Substitutions in a nanobody against a phage head-tail connector protein

We start with a 119-residue nanobody modelled against a phage gp6-like head-tail connector protein from Neisseriaceae. Every structure and every change in binding here is a computer's prediction rather than an observation.

The target sequence, possibly a single domain: MKFITVEELKLWARIDEDGEPDSFFEALIEAASAVVLDHIGKPEHIGWDLKKPATMPKQVKQAVCLAAAALYADRENGNPLTPAVRAILMPLRSLPYA

The starting nanobody: QVKLQESGGGLVQPGESLTLSCAVSVRLNDGDVVGWYRQAPGKQREMVASIYLTGETEYLDSVKGRFTVSRDNTKNTVKLQMNSLKPEDTAIYYCNAKYNFLFSDYDYWGQGTQVTVSS

Modelled complex:
Amino acid sequence: MKFITVEELKLWARIDEDGEPDSFFEALIEAASAVVLDHIGKPEHIGWDLKKPATMPKQVKQAVCLAAAALYADRENGNPLTPAVRAILMPLRSLPYA
Amino acid sequence: QVKLQESGGGLVQPGESLTLSCAVSVRLNDGDVVGWYRQAPGKQREMVASIYLTGETEYLDSVKGRFTVSRDNTKNTVKLQMNSLKPEDTAIYYCNAKYNFLFSDYDYWGQGTQVTVSS
């Protein structure tokens, strides 16, 4: 699943011309989206219905942008769960006793 | 600018069918929602049906089973098939497109098309 578009990522990360096909950015977005969703755990607990993209919280979009940008910046050693991404997602995570 | 053009309204008898069409001037993305709203005189505008690019739909309870929303991505149109029409379905029907880009939400409306079901 991809939670942002290639156009959104390029604007967010200020990527103007890079020579990469859209499929390259789609793969980064898909990887970042998967990591973010996995970290959240239970999207229904934050009112996010995966079948209705408009229900996605803006904080999730921000996290995916940051995660995908981290992967773009360092493909060899990039970690999509940066401190900034983890901080954004902490209030959204499913907790055992919440 | 996004522009929406409705067509297909008219006068019909109870039990008859109509198909409304909405032409959208811009290509929609996966996260966008196109919907049909209606407003009868003296009433608030209400959502009738909506559709995501993914094919997910929502319906007002009173029209479930009678109305079907669909999208033709090749012609950039959204259609509302209205079957078994009743006098209470009489209203101006508006096409609406909700567009999200990054952290901004945009909301576009057509001019509306009159549907009248004789009593």
């Amino acid at each position: 699943m991809k939670f942002i578009t290639v156009e959104e990522l390029k604007l967010w990360a200020r990527i103007d011309e890079d020579g990469e096909p859209d499929s390259f950015f789609e793969a980064l977005i898909e990887a970042a989206s998967a990591v973010v969703l996995d970290h959240i755990g239970k999207p229904e607990h934050i009112g996010w219905d995966l079948k209705k993209p408009a229900t996605m919280p803006k904080q999730v979009k921000q996290a995916v942008c940051l995660a995908a940008a981290a992967l773009y910046a360092d493909r060899e050693n990039g970690n999509p769960l940066t401190p900034a991404v983890r901080a954004i997602l902490m209030p959204l995570r499913s907790l055992p006793y919440a | 600018q996004v522009k929406l053009q409705e067509s297909g309204g008219g006068l019909v008898q109870p039990g008859e069918s109509l198909t409304l069409s909405c032409a959208v001037s811009v290509r929609l993305n996966d996260g966008d929602v196109v919907g049909w709203y209606r407003q009868a005189p003296g009433k608030q505008r209400e959502m009738v049906a909506s559709i995501y690019l993914t094919g997910e739909t929502e319906y007002l309870d009173s029209v479930k089973g009678r109305f079907t929303v669909s999208r033709d991505n090749t012609k950039n149109t959204v259609k509302l098939q209205m079957n078994s029409l009743k006098p209470e379905d009489t209203a101006i029907y508006y096409c609406n497109a909700k567009y999200n880009f990054l952290f901004s939400d945009y909301d576009y409306w057509g001019q509306g098309t009159q549907v009248t079901v004789s009593s």

Numbering is sequential along each chain, with no antibody scheme. The binder's CDR3 lies against helices, with F101 on target E7, E8 and L11, L102 on E8 and L11, and F103 on W12, K58, K61 and Q62. The L102 backbone hydrogen-bonds to target E8 and K61, binder N100 hydrogen-bonds to K61, and binder D105 forms a salt bridge with K58. In CDR2, Y52, E56 and E58 cover the target's K51, K52 and P53. Each mutant is compared with the template, the best design so far.

1. F101Y/L102F underperforms in silico. Binder F101 and L102 rest on the target helix around E8 and L11, but with a hydroxyl added to one and a ring replacing the other, the model cannot place the nanobody reliably. The fit may be too close for extra bulk.

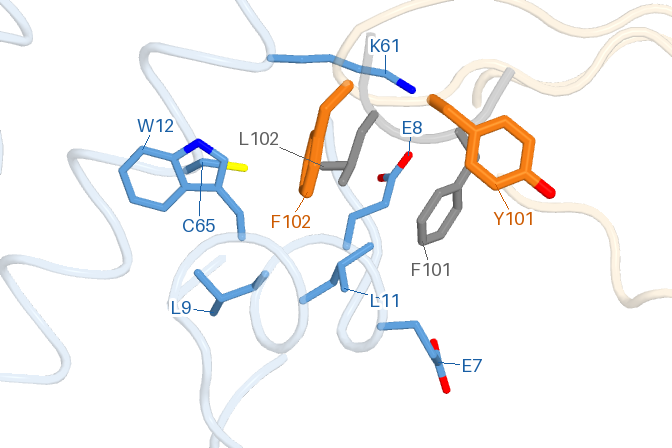
F101Y/L102F near target E8, L11 and W12, with old side chains in gray, new ones in orange and target residues in blue. The close-ups each come from a single predicted structure, whose polar contacts are dashed; only those that persist from model to model count as bonds in the text.

2. N29K is predicted to boost binding greatly and becomes the template. Neither side chain holds a steady target contact from this CDR1 position, yet binder R27 gains a salt bridge with target E7, and binder T54 settles against target K51. The effect seems indirect, perhaps a shift in how the loops sit.

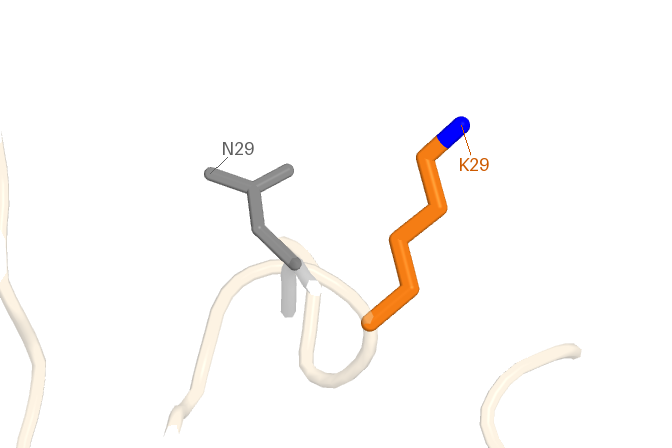
N29K, with no target residue near enough to draw.

3. K29F/Y52F/E56G/N100D underperforms badly in silico, leaving no dependable pose. It replaces the new lysine, removes the hydroxyl from Y52 beside target K52, P53 and A54, and deletes the E56 side chain lying along target K51 and K52. It also puts a charge where N100 hydrogen-bonds to target K61. We cannot separate these effects.

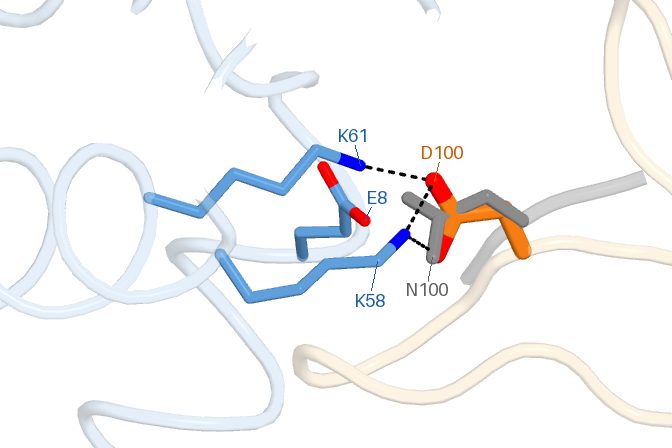
N100D with target E8, K58 and K61.

4. T54F/L102M is predicted to diminish binding sharply, and its placement is uncertain. In the template, binder T54 hydrogen-bonds to the backbone of target K51 and touches P53, while L102 nestles against target E8, L11 and W12. Phenylalanine has no hydroxyl to offer, and flexible methionine may fill the leucine's place less well.

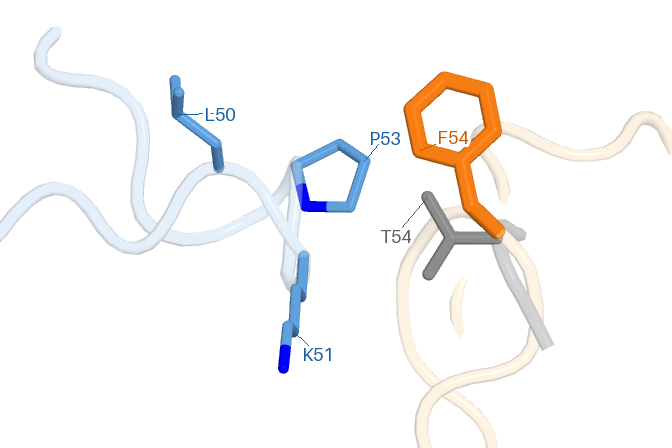
T54F laid onto the earlier pose, with target L50, K51 and P53.

5. K29G/D30R/E58D/K98R falls far below the template in silico, with no convincing docking. Of these binder residues, only E58 has a steady contact, pairing with target K52, and aspartate preserves its charge. Losing K29 may matter, but the contacts leave the drop unexplained.

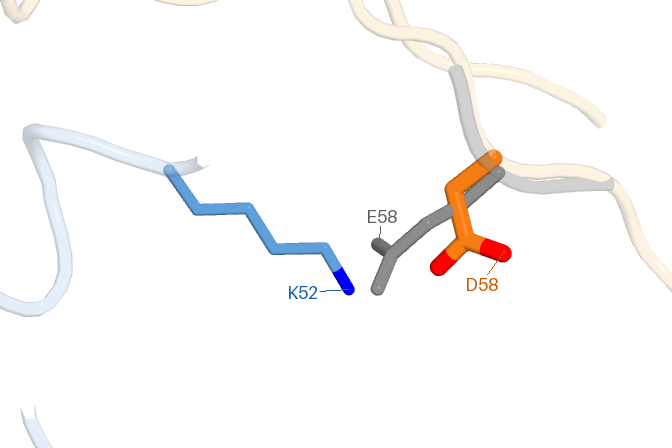
E58D overlaid on the earlier pose beside target K52.

6. G31D alone brings a large predicted loss of binding. The CDR1 glycine has no steady target contact, and the aspartate version cannot be positioned with confidence. This loop, with its present neighbours, may not accommodate the added side chain or charge, though the contacts give no answer.

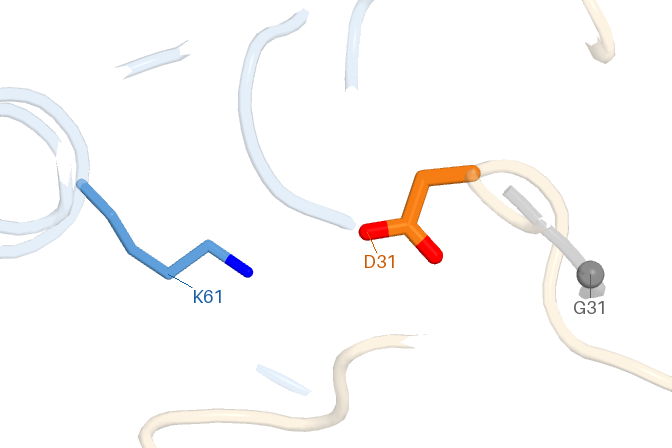
G31D superimposed on the earlier pose near target K61.

7. F101R/L102W underperforms heavily in silico, and the model settles on no trustworthy arrangement. Arginine might seem a good partner for target E7 and E8, but binder F101 offers them a flat face and also covers L11. Tryptophan, meanwhile, may crowd the leucine's spot beside target W12.

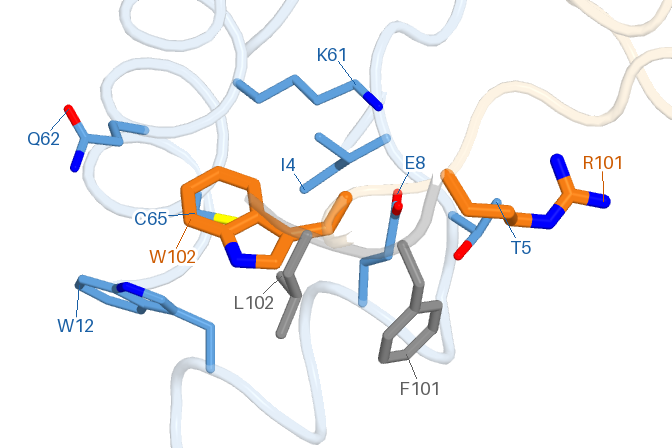
F101R/L102W with target residues including E8, W12 and K61.

8. With F101W/L102R, predicted binding drops steeply. Here the large ring and the charge trade places, and the pose is again unreliable. Binder L102 lies against target L11 and W12 and close to K61, plausibly poor surroundings for another positive charge.

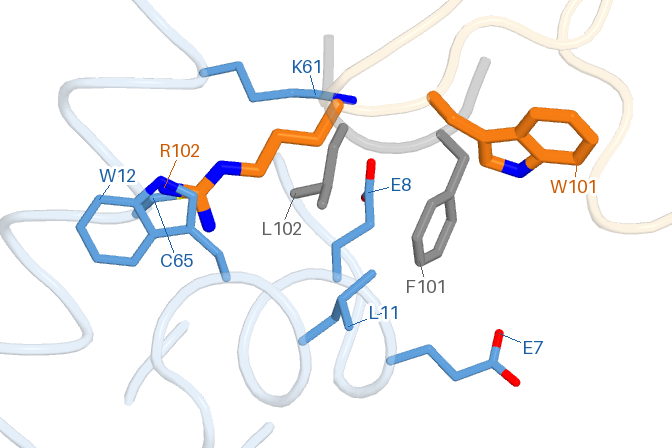
F101W/L102R laid onto the earlier pose, around target E8, L11, W12 and K61.

9. K29N/V33I/S104V is predicted to diminish binding greatly. Binder I33 presses on target A54, which valine only grazes, N29 brushes target T5, and position 104 has no steady contact either way. However, the salt bridge from binder R27 to target E7 disappears, as does T54's packing against target K51. Both arrived with N29K, so the reversal is the likely cause.

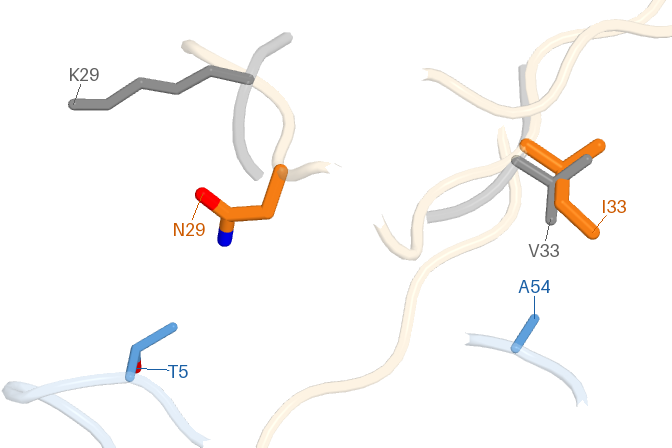
K29N and V33I with target T5 and A54.

10. D32Q/N100F/L102H/F103L underperforms by a wide margin in silico and yields no credible pose. Binder D32 only skims target A54, but the other substitutions reach the heart of CDR3. They remove the N100 hydrogen-bonding group facing target K61, make position 102 more polar, and take away the ring lying on target W12, K61 and Q62.

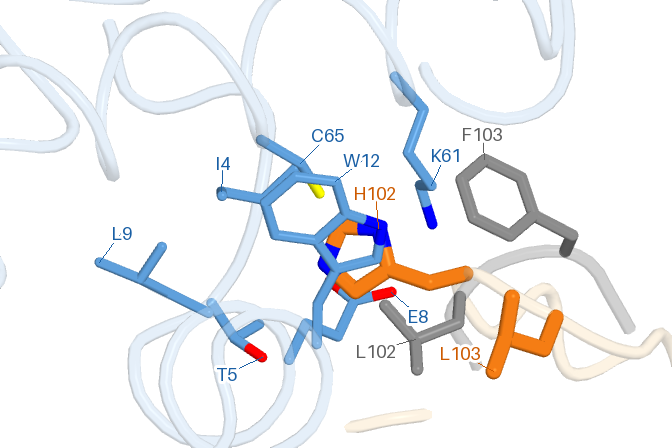
L102H and F103L overlaid on the earlier pose, near target E8, W12 and K61.

11. E58D/N100S outperforms the template in silico and replaces it. Binder D58 keeps the salt bridge to target K52 with less packing, while S100 gives up asparagine's hydrogen bond and lightly touches target K58 and K61. The contacts do not explain the gain, although shorter polar side chains evidently fit. E58D also appeared in mutant 5, so that loss may have come from its companions.

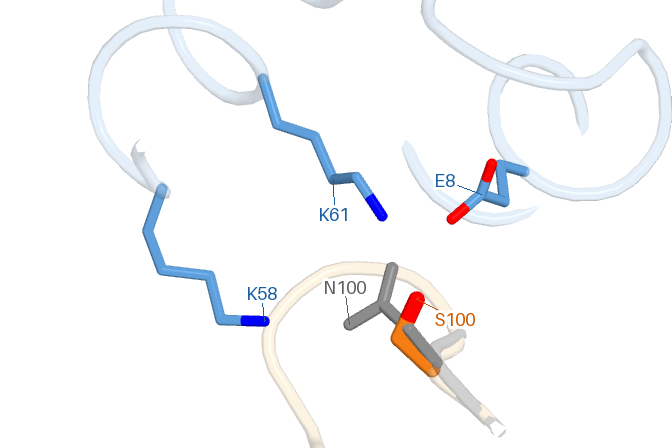
N100S with target E8, K58 and K61.

12. For E56Q/F101S/L102W, the model predicts much weaker binding and no secure placement. Glutamine removes a negative charge beside target K51 and K52, serine leaves little to cover target E7, E8 and L11, and tryptophan again enlarges position 102. Any of these could contribute.

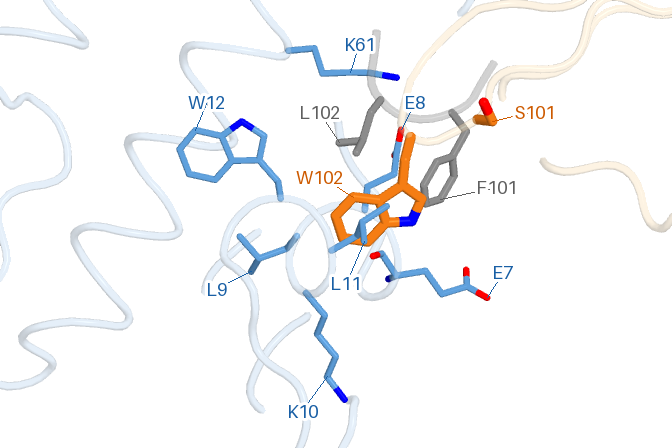
F101S/L102W superimposed on the earlier pose, with target E7, E8, L11 and W12.

13. D30Y/G31D/L53T/K98R is predicted to boost binding, and all four substitutions enter the template. None of the old residues has a steady target contact. Now binder Y30 lies against target F3, P53 and M56, a hydrophobic patch well suited to a ring, and D31 touches M56 and forms a salt bridge with target K61. Binder K29 also reaches target T5, T53 grazes target P53, and R98 has no steady partner. G31D lost on its own in mutant 6, so its value appears to depend on context, perhaps on replacing the neighbouring acidic D30.

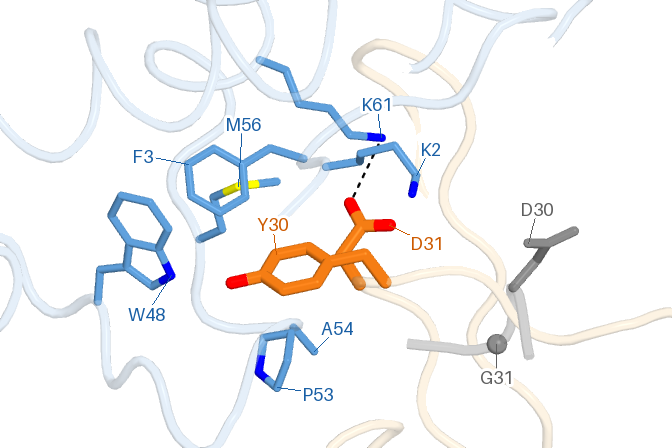
D30Y/G31D with the old binder laid onto the new pose, near target F3, P53, M56 and K61.

14. Y30L/E56Q/S100Q/L102H strongly underperforms in silico, its position on the target unresolved. Leucine offers target F3, P53 and M56 less surface than tyrosine, and position 56 loses its charge beside the target lysines. In CDR3, glutamine lengthens the small serine near target K58 and K61, while histidine brings polarity against L11 and W12.

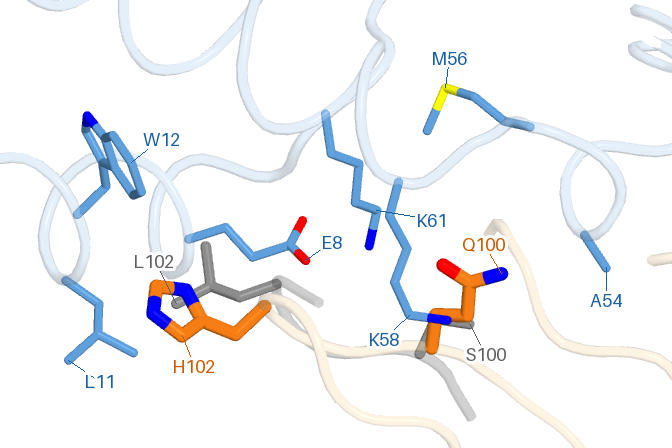
S100Q and L102H with target residues including E8, W12, K58 and K61.

15. A large predicted decline in binding follows Y30I/F101Y/F103D, which the model cannot dock convincingly. All three aromatic contacts are altered: binder Y30 on target F3, P53 and M56, F101 on E7, E8 and L11, and F103 on W12, K61 and Q62. Aspartate could in principle pair with K61, but probably cannot replace a ring against W12.

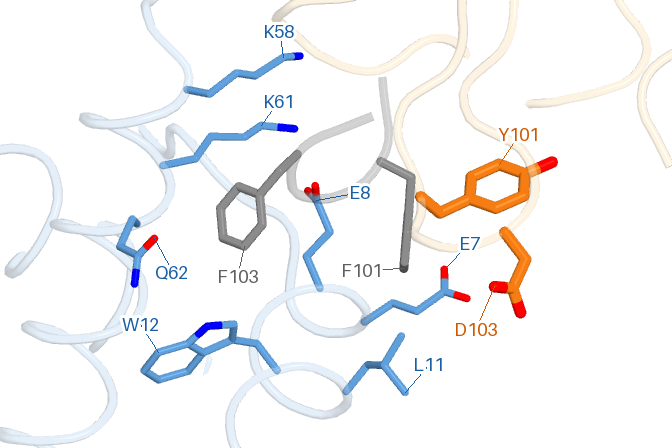
F101Y and F103D laid onto the earlier pose, with target E8, L11, W12 and K61.

16. Y30L/D31I/T53I/F103N is predicted to diminish binding severely and gives no reliable pose. Isoleucine cannot make the salt bridge from binder D31 to target K61, and the rings at 30 and 103 both go. These seem likelier causes than changing T53, which has only a glancing contact with target P53.

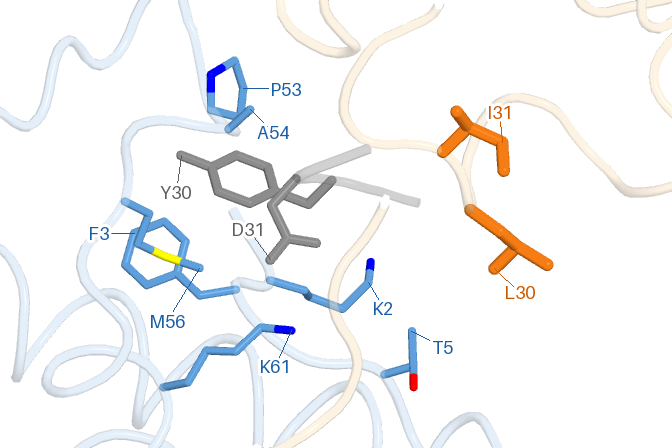
Y30L and D31I overlaid on the earlier pose, near target F3, P53, M56 and K61.

17. V34A/G55D/Y99L outperforms in silico and is carried forward as the template. None of these binder positions, one in each CDR, has a steady target contact before or after. They may adjust how the loops are supported, but the contacts neither explain the gain nor single out a substitution.

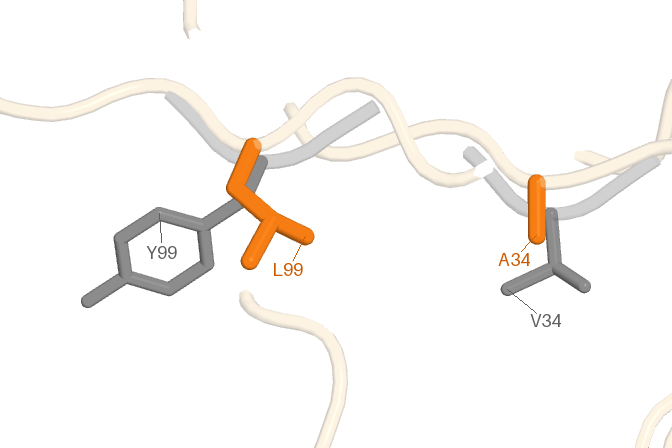
V34A and Y99L, with no target residue close enough to show.

18. Y30W/Y52N/F103W/S104H does much worse in silico, with the pose left in doubt. Tryptophans may overfill the sites of binder Y30, on target F3, P53 and M56, and F103, on W12, K61, Q62 and C65. Asparagine removes the ring over target K52, P53 and A54, and histidine adds bulk where serine just reaches target K58.

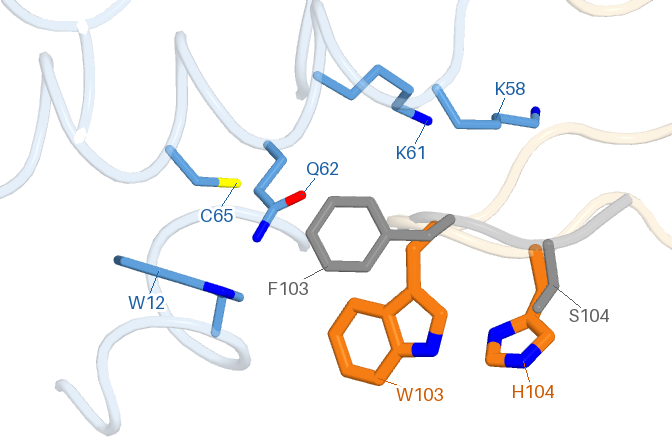
F103W/S104H superimposed on the earlier pose, with target W12, K58, K61, Q62 and C65.

19. D31F/F101N sharply diminishes predicted binding, and no dependable complex emerges. Binder D31 touches target P53 and M56, which might welcome a ring, but phenylalanine forfeits the charge pairing with K61. Asparagine at 101 offers far less hydrophobic cover for target E7, E8 and L11.

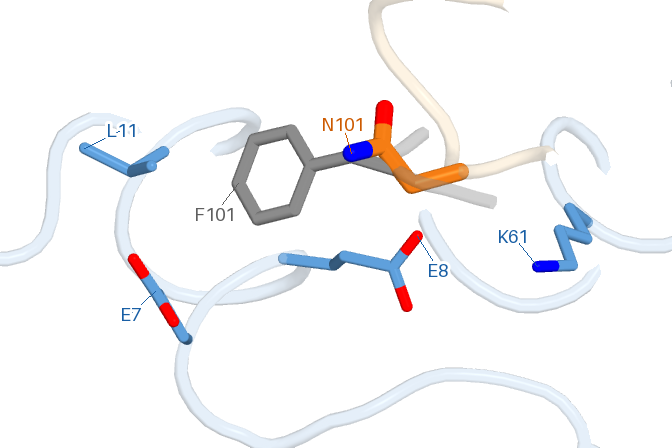
F101N with target E7, E8, L11 and K61.

The best design overall is mutant 17, which far outperforms the start in silico and has a confidently modelled interface. It carries N29K/D30Y/G31D/V34A/L53T/G55D/E58D/K98R/Y99L/N100S.

Its sequence is: QVKLQESGGGLVQPGESLTLSCAVSVRLKYDDVAGWYRQAPGKQREMVASIYTTDETDYLDSVKGRFTVSRDNTKNTVKLQMNSLKPEDTAIYYCNARLSFLFSDYDYWGQGTQVTVSS

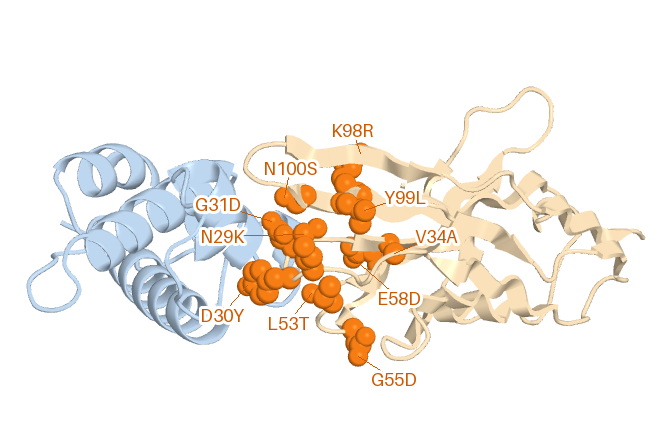
The final complex, target in pale blue and binder in pale orange, with side chains that differ from the start as orange spheres.

So what does this target want? The predictions favor a hydrophobic CDR3 tip: F101 on target E7, E8 and L11, L102 with its backbone bonded to E8 and K61, and F103 on W12, K61, Q62 and C65. They also favor tyrosine at binder position 30 against target F3, P53 and M56, and at 52 against K52, P53 and A54. Lysine at 29 is the one isolated gain, apparently an indirect one.

Around these, the predictions favor acidic and small polar side chains facing the target's lysines. Binder D31, in the company of Y30, pairs with target K61, D58 with K52, and D105 with K58, while E56 lies along K51 and K52. Binder T54 hydrogen-bonds to the K51 backbone, and in the final model S100 hydrogen-bonds to K58 and K61.

The predictions argue against giving up K29, replacing the tyrosines, or making positions 101 to 103 bulkier, more polar or charged. Every mutant touching that tip underperforms in silico, though each carries several substitutions, so the warning applies to the group more firmly than to any single residue.